# Designing a minibinder for a Helicobacter glycosyltransferase

The target is beta-1,4-N-acetylgalactosaminyltransferase from Helicobacter macacae, or possibly one domain of it. Its site combines largely hydrophobic strands, a helix bearing aromatic side chains, and loops with positive charges.

Target sequence: MESILPAIQRGIIAYNDCTDGSEEIILDFCAKYPTFIPAKYPHHIEIHNPQREENKLHNYYNFALSHIPKKQWLIKIDCDHIYDAKKLYKAFYLPKSRFDSVIKPRFDILIRERRVYIRKLKHGLIQDDFLFRGVDDWLIYNNGLDFVVWHPNENSKHLFFETLTCRNRRRNICTELNNYHFPFVKNSRAGFGDDWIKGAFLLDEICQSPLVGTRIDPKLLNKDKILAIYDSFDWSKANYKKP

Starting binder, 94 residues: GIFYYVGMDKKKMKKLVKKIKKLIEEFDDFSEKEEKKLKKKVKKEVRKIITKKEIENLKEILKDDGKKKSDEEAIDSFVSILINFGEDGPWVII

The binder's terminal strand, W91 to I94, forms backbone hydrogen bonds with the target strands around I12 and I75. Its helices 3 and 4 cover target Y89, F92 and Y93.

Nothing here is measured: all structures and outcomes are a model's predictions. Each round changes the parent sequence, meaning the best design so far. Residues belong to the binder unless marked as the target's.

## Round 1

Q: What do P90->I, just before the terminal strand, and V92->L, within it, do?

A: Predicted affinity falls sharply, so both are dropped. I90 keeps proline's partners, including target W73, F92 and L139. L92 retains its backbone bonds but trades target I8, G11 and I75 for target M1 and I4. Losing proline's rigidity or fitting a longer side chain into the strand could each be responsible.

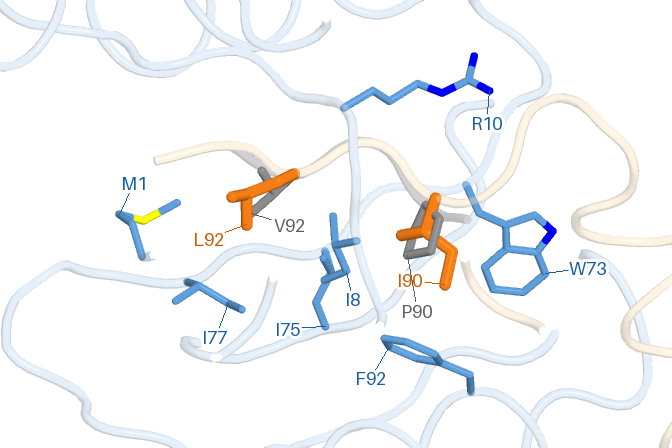
V92->L and P90->I, old side chains gray and new ones orange, with target residues including I8, W73 and I75 in blue. These views use one predicted model apiece and draw its polar contacts as dashes; some don't hold up in repeat predictions, and the text doesn't count them.

## Round 2

Q: How do I2->L and Y5->M in the opening loop fare with I61->L in helix 3?

A: The design ranks worse and is discarded. L2 leaves target Q9 for target F92 and adds a backbone hydrogen bond to target Y89, which L61 still touches. Positions 4 and 5 both lose target P6, a possible cost, though no change is isolated.

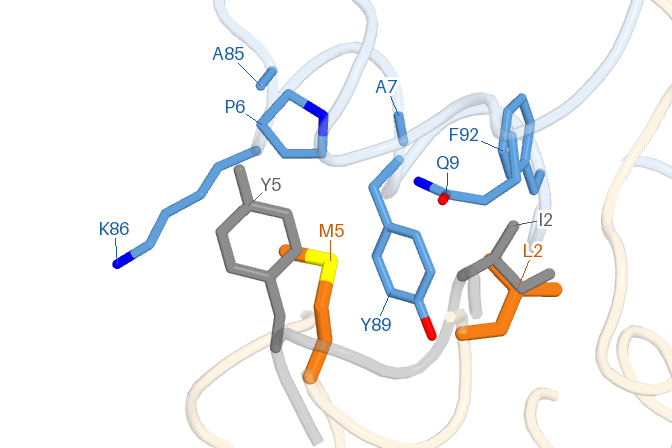
I2->L and Y5->M with target P6, Q9, Y89 and F92.

## Round 3

Q: What follows from F30->A in a loop and I93->M in the strand?

A: The pair is predicted to be harmless, but the parent sequence stays. A30 gives up packing and a backbone hydrogen bond with target R98, while F27 and D29 move against that arginine. M93 keeps the strand pairing and target I68, exchanging target L74 for target Y61, A64, L65 and F147. Gains and losses may cancel.

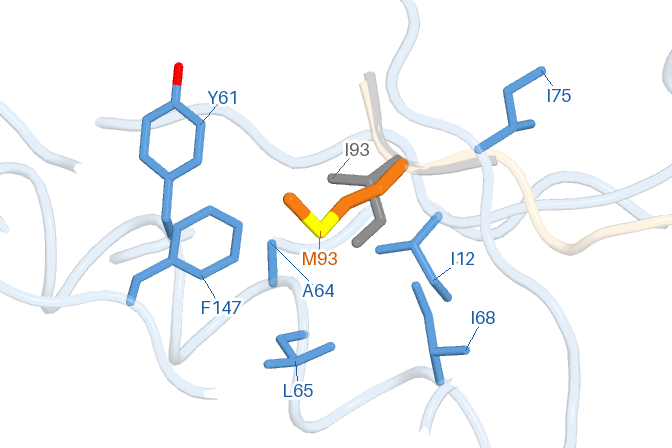
I93->M with target Y61, A64, L65, I68 and F147.

## Round 4

Q: What is the effect of the loop changes F3->Y, F30->L and P90->I?

A: The modelled interface deteriorates, and none is kept. Position 3 remains peripheral, L30 loses the hold on target R98, and Y4 and Y5 slip off target P6. I90 again touches the same residues as proline, so any cost there may come from backbone shape.

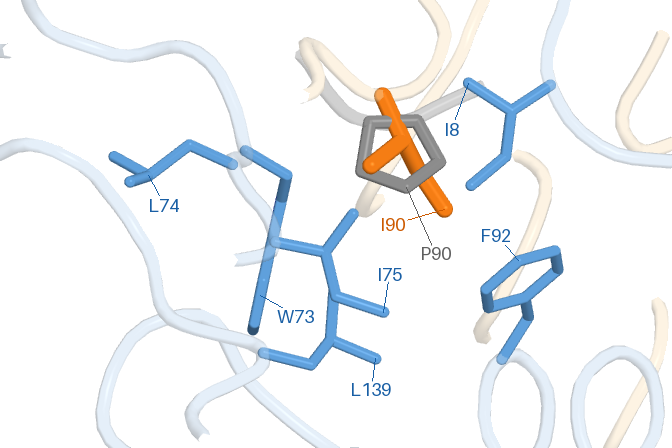
P90->I with target W73, L74, F92 and L139.

## Round 5

Q: Where do I2->F, K39->R in helix 2 and L58->E in helix 3 leave the design?

A: It ranks about the same, so the parent sequence stands. F2 swaps target Q9 for target F92 and bonds to target Y89 through its backbone. R39 preserves the hydrogen bond to the backbone of target K96, and E58 adds one to target Y93 while still lying against it. These positions appear tolerant.

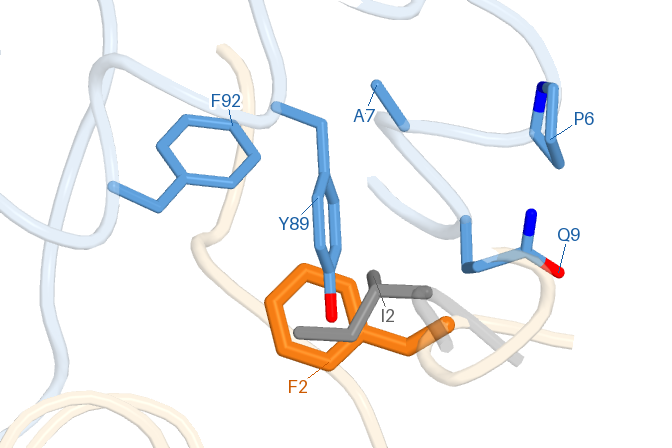
I2->F with target Q9, Y89 and F92.

## Round 6

Q: What happens with K18->S in helix 1, plus F30->L and D88->E in loops?

A: Predicted affinity holds roughly steady, and nothing carries forward. Position 18 has no lasting target contact either way. The longer E88 forms a salt bridge with target R10, perhaps offsetting L30's loss of target R98.

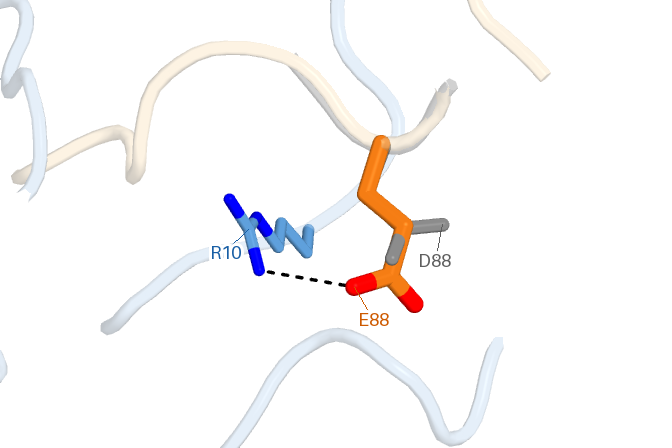
D88->E with target R10.

## Round 7

Q: How does the design respond to I61->T in helix 3 and N84->H in helix 4?

A: It is less likely to bind, by the model, and is set aside. T61 keeps target Y89 and adds target K86. H84 stays against target W73, now hydrogen-bonding to it, and reaches target S97. These contacts do not explain the decline, though threonine is less hydrophobic than isoleucine and generally less suited to helices.

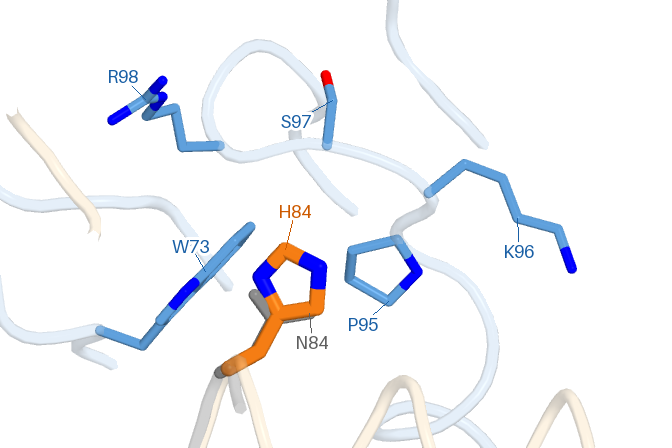
N84->H with target W73 and S97.

## Round 8

Q: What comes of D64->N in a loop, F85->M in helix 4 and V92->I?

A: The ranking hardly moves, leaving the parent sequence in place. Position 64 only grazes the target. M85 covers target W73, F92 and L139 as phenylalanine does. Unlike leucine in round 1, I92 keeps target I8 and G11, suggesting that valine-like branching near the backbone suits this strand position.

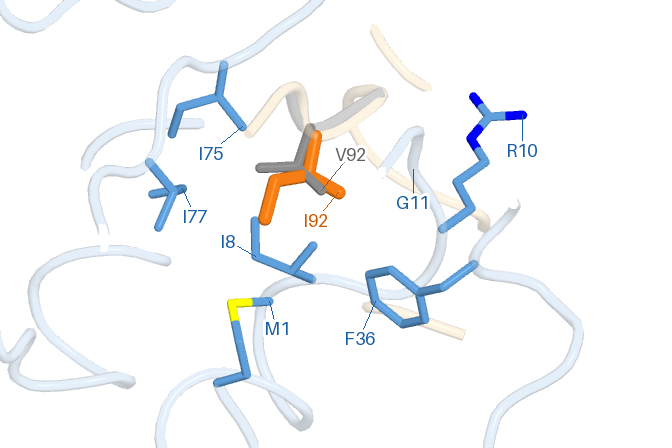
V92->I with target I8, G11, F36 and I77.

## Round 9

Q: What does L62->Y in helix 3 do alongside P90->I?

A: The design ranks far worse and is rejected. In the parent sequence, L62 rests on target Y93 and P90 nestles among target W73, L74, I75, F92 and L139. The model cannot place the variant reliably, so its contacts offer no explanation. Every design with P90->I has lost ground, which casts suspicion on that change, although it never appears alone.

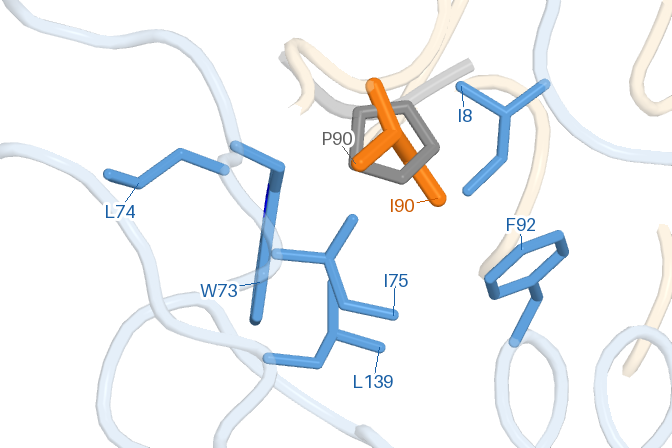
P90->I with target W73, I75, F92 and L139.

## Round 10

Q: How do F3->Y and I81->F, in helix 4, fare together?

A: Predicted affinity rises, and both enter the parent sequence. Y3 only brushes target Y89. F81 meets the same target residues as isoleucine, Y89, F92 and Y93, but its larger ring may fill this aromatic patch more fully. Elsewhere, N84 gains a hydrogen bond to target W73, while S77 loses target Y93. The two changes' contributions cannot be separated.

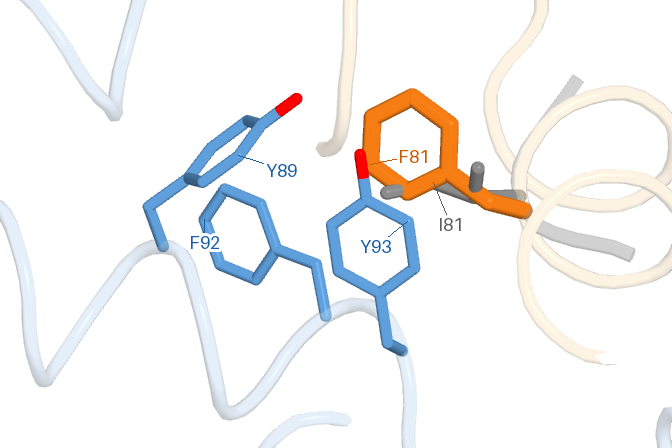
I81->F with target Y89, F92 and Y93.

## Round 11

Q: What results from Y4->F in the opening loop and F78->Y in helix 4?

A: The modelled interface improves, and both are kept. Position 4 has no stable contact before or after. F78 scarcely reaches target Y93, whereas Y78 settles against it, plausibly extending the aromatic packing. I2 also gains contact with target Q9, while D88 loses a salt bridge to target R10.

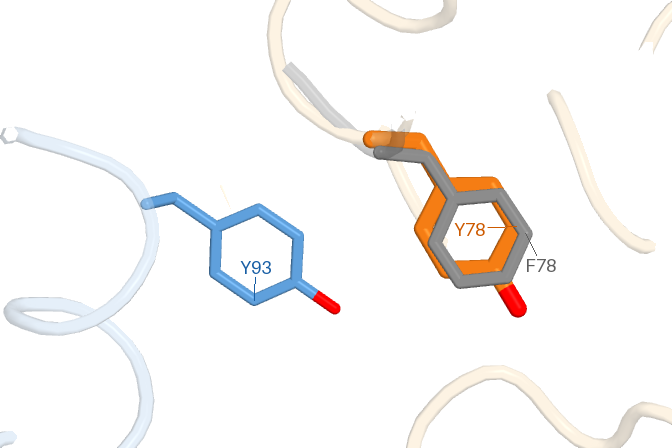
F78->Y with target Y93.

## Round 12

Q: What do Y78->T and I93->M do to this parent sequence?

A: They are predicted to be very harmful, and neither is retained. The short T78 nearly loses target Y93. M93 keeps its backbone bonds and target L65 and I68, adding target A64 and F147. Since methionine is tolerated in round 3, the missing ring at 78 is the likelier cause, though the backgrounds differ.

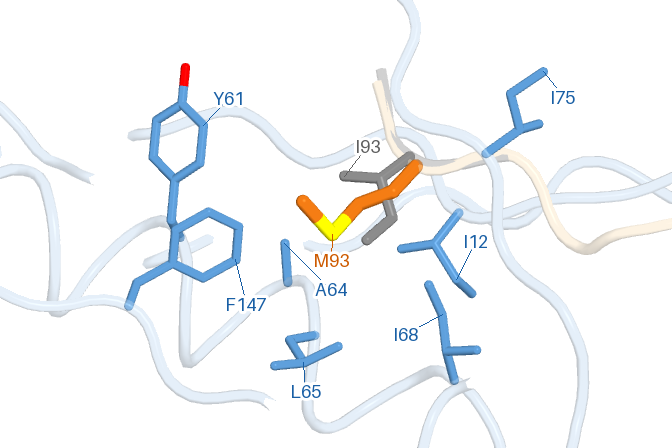
I93->M with target A64, L65, I68 and F147.

## Round 13

Q: What about E34->D in helix 2, with N57->I and I61->F in helix 3?

A: This design is more likely to bind, by the model, and becomes the parent sequence. Positions 34 and 57 make no sustained target contact in either form. Where I61 touches target Y89, F61 also spans target K90 and Y93, so broader packing is a reasonable explanation. The opening loop shifts too: F4 gains target A7 and A85, while Y5 leaves target K86 and Y89.

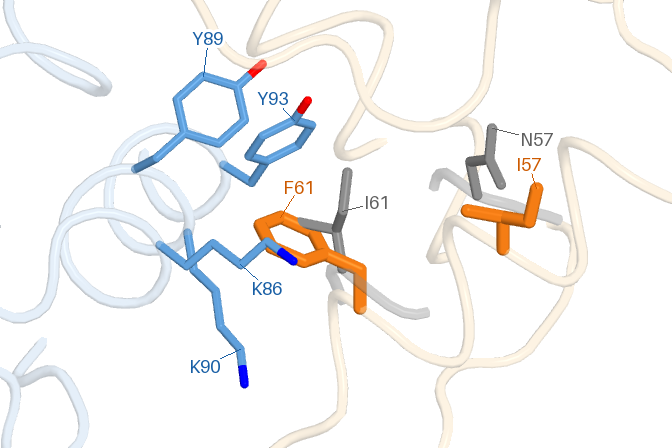
I61->F and N57->I with target Y89, K90 and Y93.

## Round 14

Q: How does the design fare with E35->S in helix 2 and W91->V in the strand?

A: Predicted affinity falls, so the parent sequence is unchanged. S35 loses the salt bridge to target R98. V91 preserves the backbone pairing but no longer reaches target I12 and P69, as the broad tryptophan does. F4 also loses target P6, A7 and A85. Any of these losses could contribute.

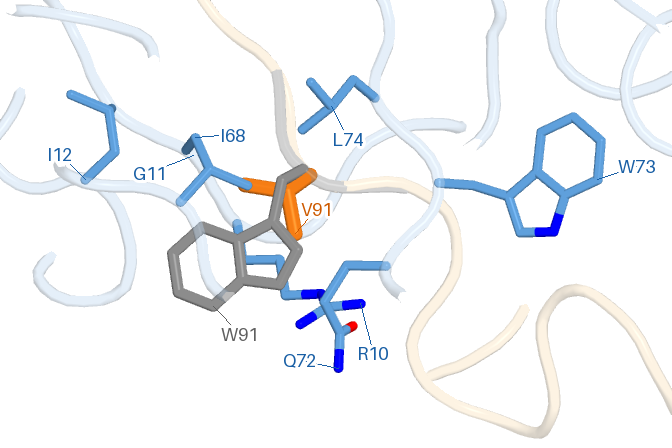
W91->V with target R10, I12, I68 and Q72.

## Round 15

Q: What is the outcome of E35->A with S80->T in helix 4?

A: The pair ranks worse and is dropped. T80 leans on target K96, which serine only skims, but A35 cannot form the salt bridge to target R98, and S31 loses its backbone bond to that arginine. Both designs that replace E35 decline, suggesting that its charge matters, although neither tests it alone.

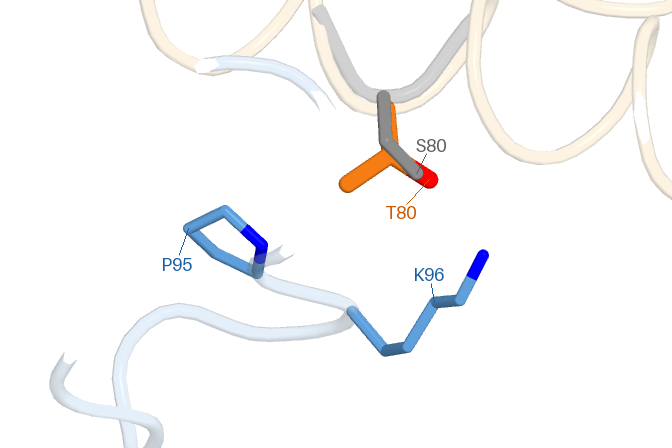
S80->T with target P95 and K96.

## The resulting design

The best design comes from round 13 and ranks far better than the start, with a confidently predicted interface. It carries F3->Y, Y4->F, E34->D, N57->I, I61->F, F78->Y and I81->F.

Final sequence: GIYFYVGMDKKKMKKLVKKIKKLIEEFDDFSEKDEKKLKKKVKKEVRKIITKKEIEILKEFLKDDGKKKSDEEAIDSYVSFLINFGEDGPWVII

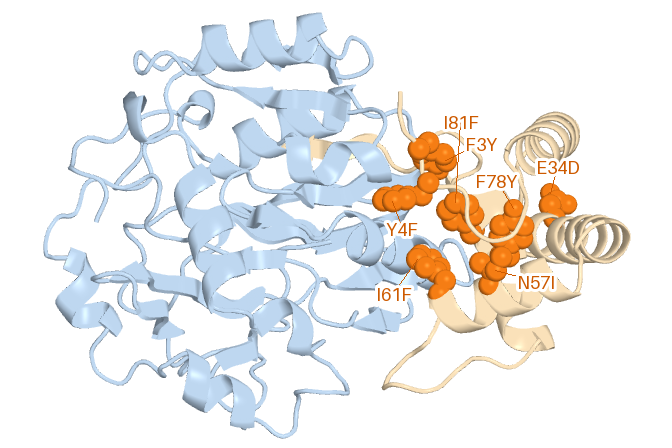
The whole final complex, target pale blue and binder pale orange, with side chains that differ from the start as orange spheres.

## What this target wants

The predictions favor aromatic side chains at binder positions 61, 78 and 81, gathered around target Y89, F92 and Y93. Alongside them, the best design keeps L62 against target Y93 and a hydrophobic residue at 85 against target W73.

They also favor a terminal strand paired with the target's strands, with proline leading in at 90, tryptophan at 91, valine or isoleucine at 92, and hydrophobic residues at 93 and 94. Acidic side chains complement the target's basic loops: in the final model, E35 pairs with target R98, E32 with target R170, and D64 and D65 with target R215.

The predictions argue against isoleucine at 90, threonine at 78 and losing the charge at 35. More tentatively, they disfavor valine at 91, leucine at 92, tyrosine at 62 and threonine at 61. Because every round combines changes, each preference remains an inference.